An aspartate on a loop, next to a largely hydrophobic patch, marks the binding site on the DUF5672 domain-containing protein of Adineta steineri. The binder is a nanobody, numbered sequentially along its chain rather than by an antibody scheme. All structures and reported effects come from computational prediction, not measurement.

Target sequence: MSTIKPIVTDYYPNIAVLVEFCTTDLIVTVVHNVNDHILSTWSIQIFHEKDNQYFIRNSTLAPLILSGKIILTYMNVVHGKNETNTLLTDLKFWQRVRGEKIFFFQIDSIMCRNSPHKITDYFQYDYIGYVDNGGFSLRSRNETLALLALRPYNKQMPEDVWYGLNLRQVNGLVAPVHIAKTFAVESLYYERPLGVHQFNLLCSVREKLFQTCSESRMAMFEKCK

Starting nanobody: QVQLVESGGGLVQPGGSLRLSCAASGFTFEYSFMNWYRQVPGQGLEWVTSISLSGKTYYADSVKGRFTVSRDNPKSTVSLQMNSLKPEDTGVYYCMAVLYDDYFTEHWGQGTQVTVSS

Modelled complex:
Amino acid sequence: MSTIKPIVTDYYPNIAVLVEFCTTDLIVTVVHNVNDHILSTWSIQIFHEKDNQYFIRNSTLAPLILSGKIILTYMNVVHGKNETNTLLTDLKFWQRVRGEKIFFFQIDSIMCRNSPHKITDYFQYDYIGYVDNGGFSLRSRNETLALLALRPYNKQMPEDVWYGLNLRQVNGLVAPVHIAKTFAVESLYYERPLGVHQFNLLCSVREKLFQTCSESRMAMFEKCK
Amino acid sequence: QVQLVESGGGLVQPGGSLRLSCAASGFTFEYSFMNWYRQVPGQGLEWVTSISLSGKTYYADSVKGRFTVSRDNPKSTVSLQMNSLKPEDTGVYYCMAVLYDDYFTEHWGQGTQVTVSS
């Protein structure tokens, strides 16, 4: 069987992306979790810095790096560049992402094994994620780049609000809130979401979520009050 | 029919305080990104502050430390506490909502005048 090379040599159809510069076991846990929820044809791109590269390469992710499933991309940390709003509106960053359909995730997010939803259920949207945090989101590279070329980012608002207001200008489709809550739980409860990110729910509601997504305990840093 | 109605403007001396309020109706207030803008005489609109669905706040450098934005979802209101007011804070203050609906639309109030002068 001959290898069919992609027409575009710099990126893949689908890619999951993590940007993390700290040395933490959470990188390993979350990347394995994401890998379990994406097809074998997806790639994973980890943007890392000098100090955590050795840790990542010598972790249980090593076989995935060796096989090419995980792509390590060095990113020199520049003052302010690792802030989510700045990063996800930086044209140079987007040019370094090696995929067309991009799933961004963070070390404080997790995907739910028991969800009836698949990441591919949301491919019609050029942006889906929860408000105030674009770090757990599915996005279309072409529409994102087209918008960034068309008009400058408005720093007066978070990047996800800005994309929500403006992606229509490049014929991008943004998921409405009733769909977005099935994709990721943060402030609006949904019983069986695809994933969770930094959720801010009442303790009784958190317990319901733990029953349908036991993995979600990894996305919570604060004890119930 | 989305409505945003600002109130609480007035005349105040430099160093004084005012509290603006914006009453919202006609949409699901909890699913909105709320903003305050101001129009300074002879200039365009200037962004002042924002508050997200989750309560994260954002401030222009010119007002940071002096202004505090807050929201009351049960009452469908957003408030702006303005302390240590300066003459350059004079202007018409507008409430603006970005709705998380199928259209991701923005809506503006009619504004309330704030005048800071001795």

The aspartate is the target's Asp132. All mutations are in the nanobody, and residues numbered 125 or higher belong to the target. The starting nanobody is the first working design.

## Candidate 1

Ser50Asp and Ser52Glu alter CDR2, where Ser50 grazes target Gln156 and Ser52 hydrogen-bonds to Asp132. Val98Thr and Phe104Ser replace CDR3 residues lying against target Val161 and Leu165. The variant is predicted to bind far worse. No reliable pose emerges, but acids near Asp132 and lost hydrophobic surface are both plausible costs.

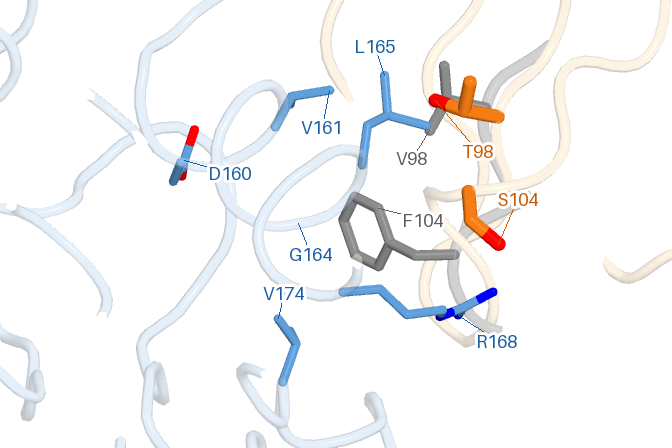
Phe104Ser and Val98Thr laid onto the earlier pose near Val161, Leu165 and Val174, with old side chains gray, new ones orange and target residues blue. Only one of the repeated predictions is pictured each time, with dashes for its possible hydrogen bonds; the text follows the consensus of the predictions, so the two can differ.

## Candidate 2

Phe33Trp enlarges a CDR1 ring resting on target Met157, Pro158 and Val161. Val98Tyr enlarges the valine beside Leu165, and Tyr103Lys replaces a residue whose backbone bonds to Arg168. This variant is expected to show weaker binding than the working design. Its placement is uncertain, so crowding around Val161 is only a conjecture.

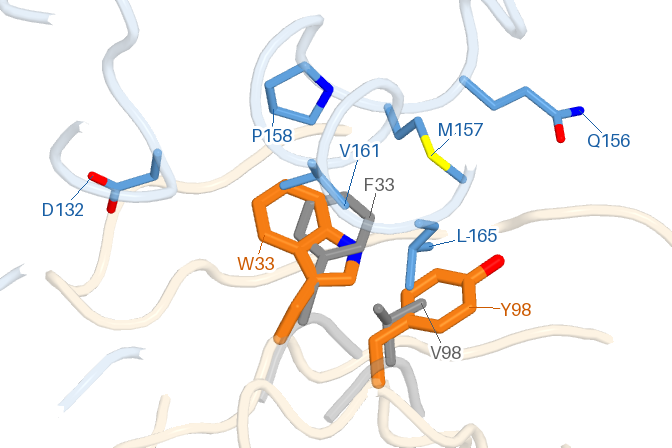
Phe33Trp and Val98Tyr near target Met157, Pro158, Val161 and Leu165.

## Candidate 3

Lys56Ser shortens a CDR2 side chain lying against target Asp132, and Tyr100Met replaces a CDR3 ring touching Val161 and Val177. The predicted outcome is a large gain of affinity, and this becomes the working design.

Ser56 only brushes Asp132, while Met100 keeps the Val161 contact. Elsewhere, binder Tyr31 gains a hydrogen bond to Lys181, and binder Asp101 bonds to the backbone of Val177 and His178. Flexible methionine may let CDR3 settle better, though neither mutation is tested alone.

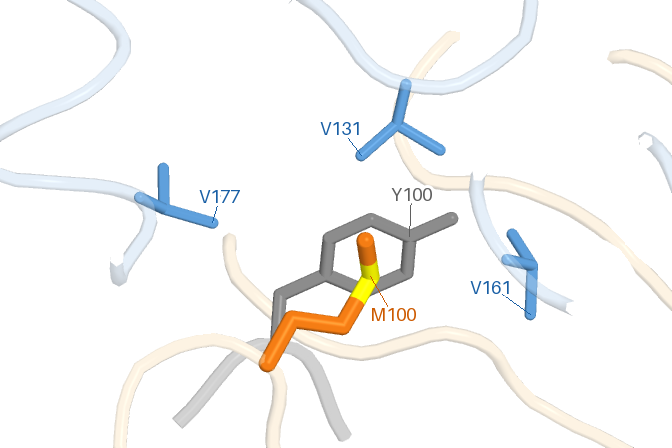
Tyr100Met among target Val131, Val161 and Val177.

## Candidate 4

Phe33Tyr and Tyr58Trp change rings that touch target Pro158. Phe104Lys and Glu106Arg put positive charges where the old residues contact Leu165. Predicted engagement of the target falls sharply. No dependable pose is found, but lysine plausibly suits the nonpolar surface under position 104 poorly.

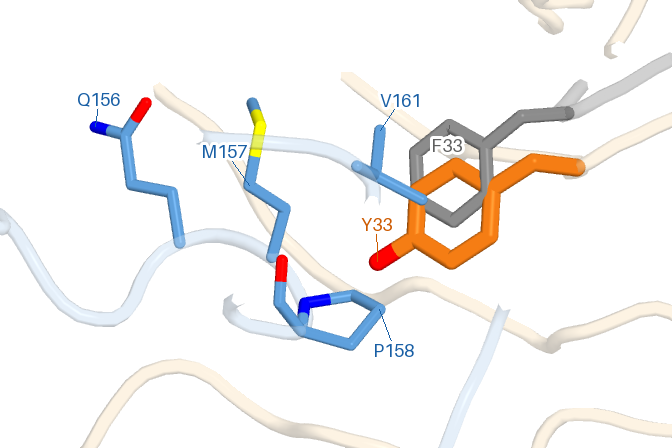
Phe33Tyr beside target Gln156, Met157, Pro158 and Val161.

## Candidate 5

Ser54Glu replaces a CDR2 hydrogen-bond partner of target Asp132, and Phe104Trp enlarges the ring on Gly164, Leu165 and Val174. Thr105Ser changes a residue with no steady contact, and Glu106Ser shortens one touching Leu165. The variant is predicted to bind worse.

The pose shifts. Glu54 bonds to Ser187 instead of Asp132, and Trp104 reaches Val131 and bonds to the Ala175 backbone. However, positions 104 and 106 both leave Leu165, and binder Tyr31 loses its bond to Lys181. These losses may outweigh the additions.

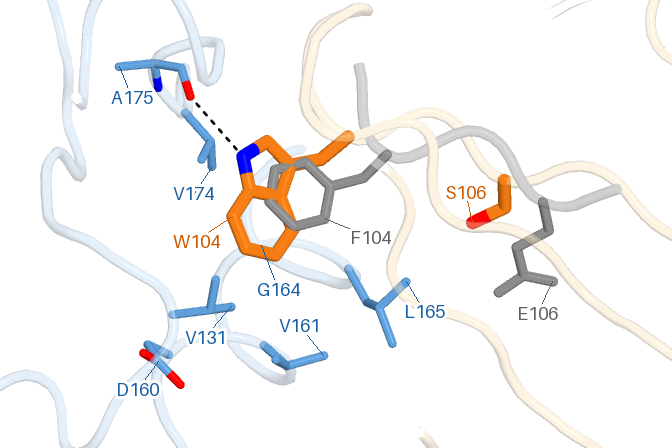
Phe104Trp and Glu106Ser near target Val131, Leu165, Val174 and Ala175.

## Candidate 6

Met100Thr and Phe104Ser put small polar residues in place of side chains covering target Val161, Gly164, Leu165 and Val174. Much weaker binding is expected.

Thr100 touches Val131 and forms a backbone hydrogen bond with Val177, but Ser104 merely grazes Arg168. Binder Tyr103 moves onto Gly164 and Val174, apparently without making up for the missing phenyl ring.

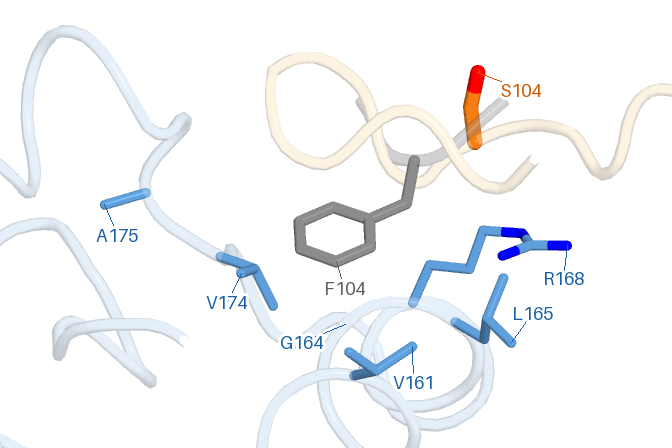
Phe104Ser near target Gly164, Leu165, Arg168 and Val174.

## Candidate 7

Phe33Arg replaces the ring on target Met157, Pro158 and Val161, and Glu106Asp shortens the side chain against Leu165. The prediction is a large loss of affinity.

Arg33 retains Pro158 and Val161 but not Met157, Asp106 scarcely reaches Leu165, and binder Asp101 loses its bond to Val177. Thinner packing may contribute, and the arginine finds no salt bridge to offset it.

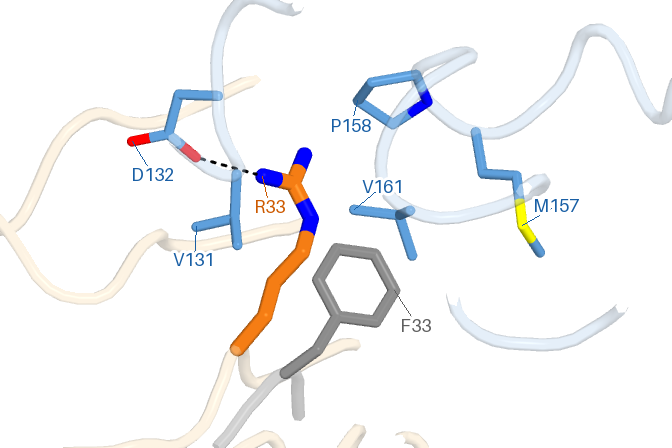
Phe33Arg near target Asp132, Met157, Pro158 and Val161.

## Candidate 8

Phe33Met replaces the same ring, Ser54Lys removes a hydroxyl bonded to target Asp132, and Tyr103Val changes the residue whose backbone bonds to Arg168. Modelled engagement of the target drops steeply.

Lys54 forms a salt bridge with Glu186, but Met33 misses Met157, Val103 loses the Arg168 bond, and binder Asp101 loses its bonds to the backbone of Val177 and His178. A surface salt bridge competes with water and may repay little of this.

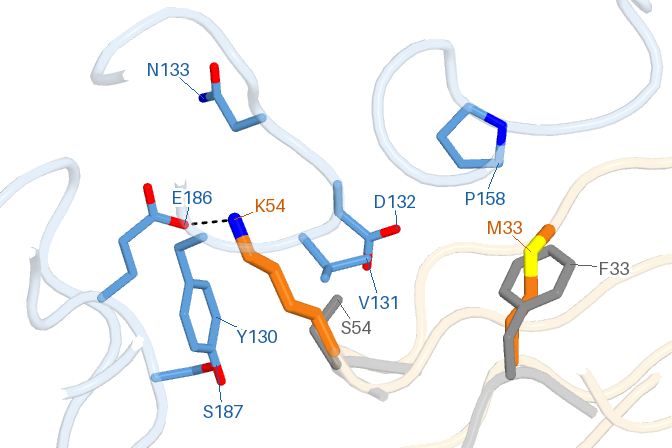
Ser54Lys and Phe33Met near target Asp132, Pro158 and Glu186.

## Candidate 9

Ser54Gly removes the hydroxyl bonded to target Asp132, and Ser56Lys restores lysine where serine brushes that aspartate. Asp101Glu lengthens the acid bonded to Val177 and His178, and Phe104Trp enlarges the ring on Gly164, Leu165 and Val174. The variant is predicted to bind worse.

Trp104 again bonds to the Ala175 backbone, and Lys56 returns to Asp132. Gly54 and Glu101 hardly touch the target. Glutamate may be too long for the bonds aspartate makes, but its share of the loss cannot be separated.

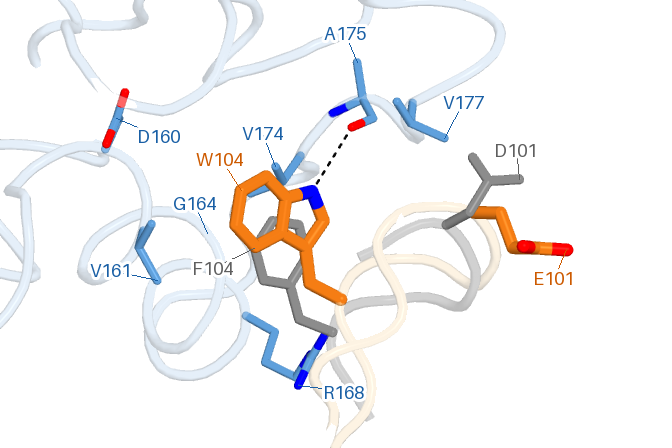
Phe104Trp and Asp101Glu near target Val161, Val174, Ala175 and Val177.

## Candidate 10

Tyr31Met replaces a CDR1 residue that touches target Val177 and Leu188 and bonds to Lys181. Asp101Trp replaces the acid bonded to Val177 and His178, and Tyr103Trp changes the partner of Arg168. Binding is expected to be far weaker than with the working design.

Met31 keeps only Val177, Trp101 lies against Val177 and His178, and Trp103 skims Arg168. All three positions lose their hydrogen bonds, which the extra bulk apparently does not replace.

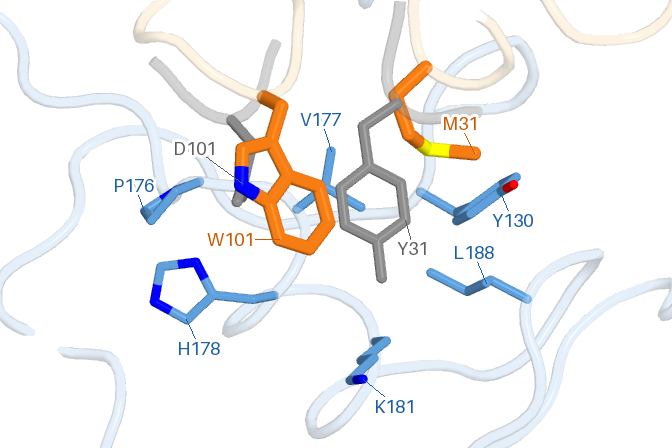
Asp101Trp and Tyr31Met near target Val177, His178, Lys181 and Leu188.

## Candidate 11

Ser54Gly removes the hydroxyl bonded to target Asp132, Tyr58His replaces a CDR2 ring on Pro158, and Phe104Trp enlarges the ring on Gly164, Leu165 and Val174. The predicted outcome is a gain of affinity, and all three mutations enter the working design.

His58 now bonds to Asp132. Trp104 spans Val131, Val161, Gly164, Leu165 and Val174, bonds to the Ala175 backbone, and bonds to Arg168 through its own backbone. Binder Met100 pairs backbone to backbone with Val177, although Tyr31 and Asp101 lose hydrogen bonds.

Candidate 9 also carries Gly54 and Trp104, so that pair does not guarantee a gain. The difference lies in having His58, keeping Ser56 and Asp101, or some combination of these.

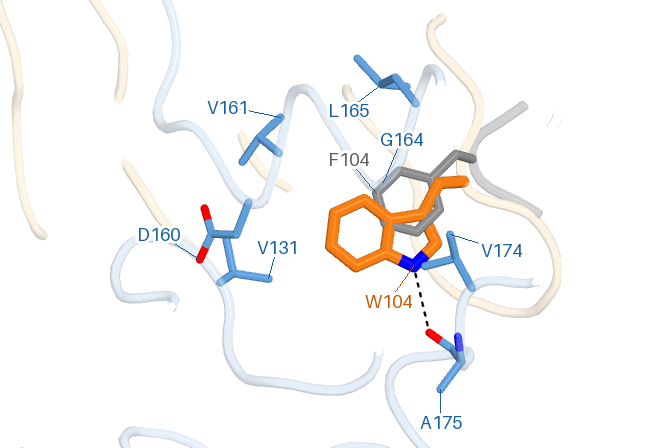
Phe104Trp among target Val131, Val161, Leu165, Val174 and Ala175.

## Candidate 12

Met100Ile replaces the side chain on target Val131 and Val177, and Trp104Tyr replaces the indole that spans the hydrophobic patch and bonds to Ala175. Predicted engagement falls sharply.

Ile100 keeps Val131 but loses Val177, including the backbone bond. Tyr104 covers much of the patch but misses Val131 and Ala175. Branching at position 100 and the absence of the indole NH could both matter.

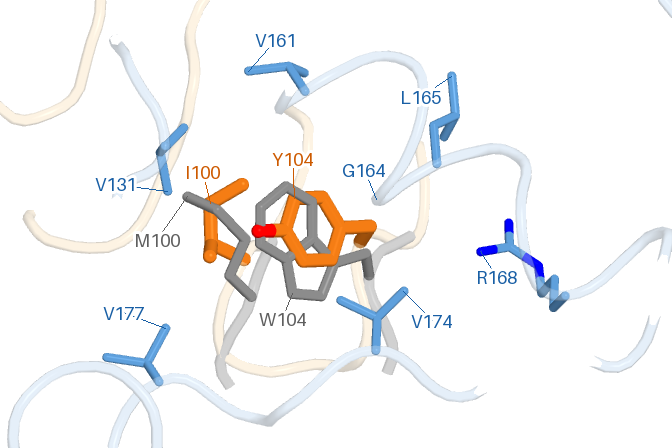
Trp104Tyr and Met100Ile near target Val131, Val161, Val174 and Val177.

## Candidate 13

Ser52Asn changes a neighbor of target Asp132, and Val98Lys replaces the valine on Val161 and Leu165. Trp104Phe removes the indole bonded to Ala175, and Glu106Ile changes a residue grazing Leu165. The variant is predicted to bind far worse. Without a trustworthy pose the cause is uncertain, although burying lysine against valine and leucine would be costly.

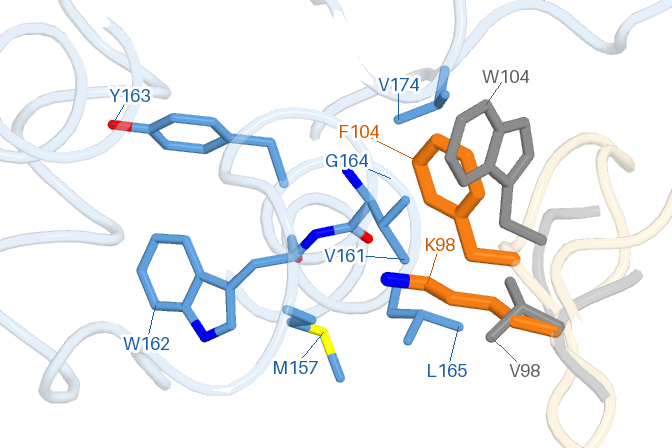
Trp104Phe and Val98Lys laid onto the earlier pose near target Val161, Leu165 and Val174.

## Candidate 14

Phe33Asp replaces the ring on target Val131, Pro158 and Val161, and His58Arg replaces a partner of Asp132. Asp102Trp enlarges a CDR3 residue that just reaches Pro176 and His178, and Tyr103Thr changes one with no steady contact. Stronger binding is expected, and this becomes the working design.

Trp102 lies against Tyr125, Pro176, His178 and Ile179, a broad new contact that plausibly contributes. Arg58 touches Pro158 and bonds to the Gln156 backbone, the Thr103 backbone bonds to Arg168, and binder Tyr31 regains Lys181. However, Trp104 loses Val161 and Leu165, and Asp33 puts a like charge near Asp132. That aspartate may be a cost the other mutations cover.

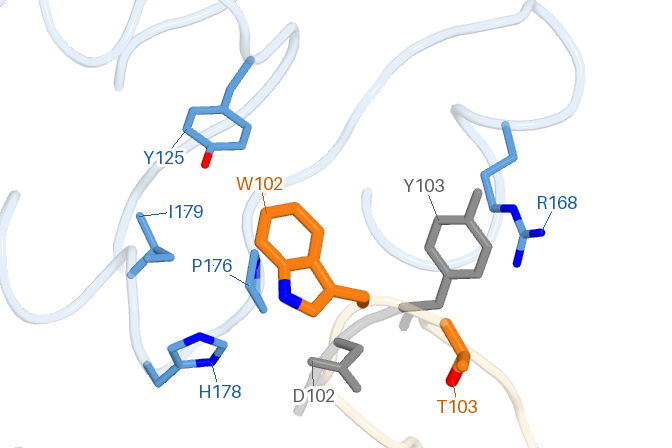
Asp102Trp and Tyr103Thr near target Tyr125, Arg168, Pro176, His178 and Ile179.

## The resulting design

Candidate 14 is the best overall, with a confidently modelled interface and far better predicted binding than the start. It carries Phe33Asp, Ser54Gly, Lys56Ser, Tyr58Arg, Tyr100Met, Asp102Trp, Tyr103Thr and Phe104Trp.

Final nanobody: QVQLVESGGGLVQPGGSLRLSCAASGFTFEYSDMNWYRQVPGQGLEWVTSISLGGSTRYADSVKGRFTVSRDNPKSTVSLQMNSLKPEDTGVYYCMAVLMDWTWTEHWGQGTQVTVSS

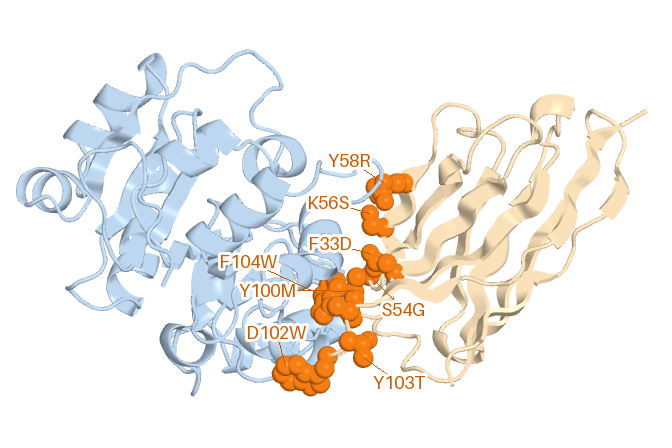
The final complex, with the target pale blue, the binder pale orange and side chains that differ from the start as orange spheres.

The predictions favor a CDR3 that covers the target's hydrophobic surface and bonds to its exposed backbone. That means a small nonpolar valine at 98 against Val161 and Leu165, flexible methionine at 100 along Val177, and tryptophans at 102, beside Pro176 and Ile179, and at 104, over Val174 and bonded to Ala175. Position 103 meets Arg168 through its backbone and need not be aromatic.

Around this core, the favored binder keeps Tyr31 against target Lys181, small residues at 52, 54 and 56 near Asp132, arginine at 58 reaching Gln156, and Glu106 against Leu165. Position 33 remains unresolved. Because mutations always come in groups, each preference is an inference, but the predictions argue against small polar or charged residues at 104, polar or bulky ones at 98, branched ones at 100, and bulk gained at the expense of hydrogen bonds.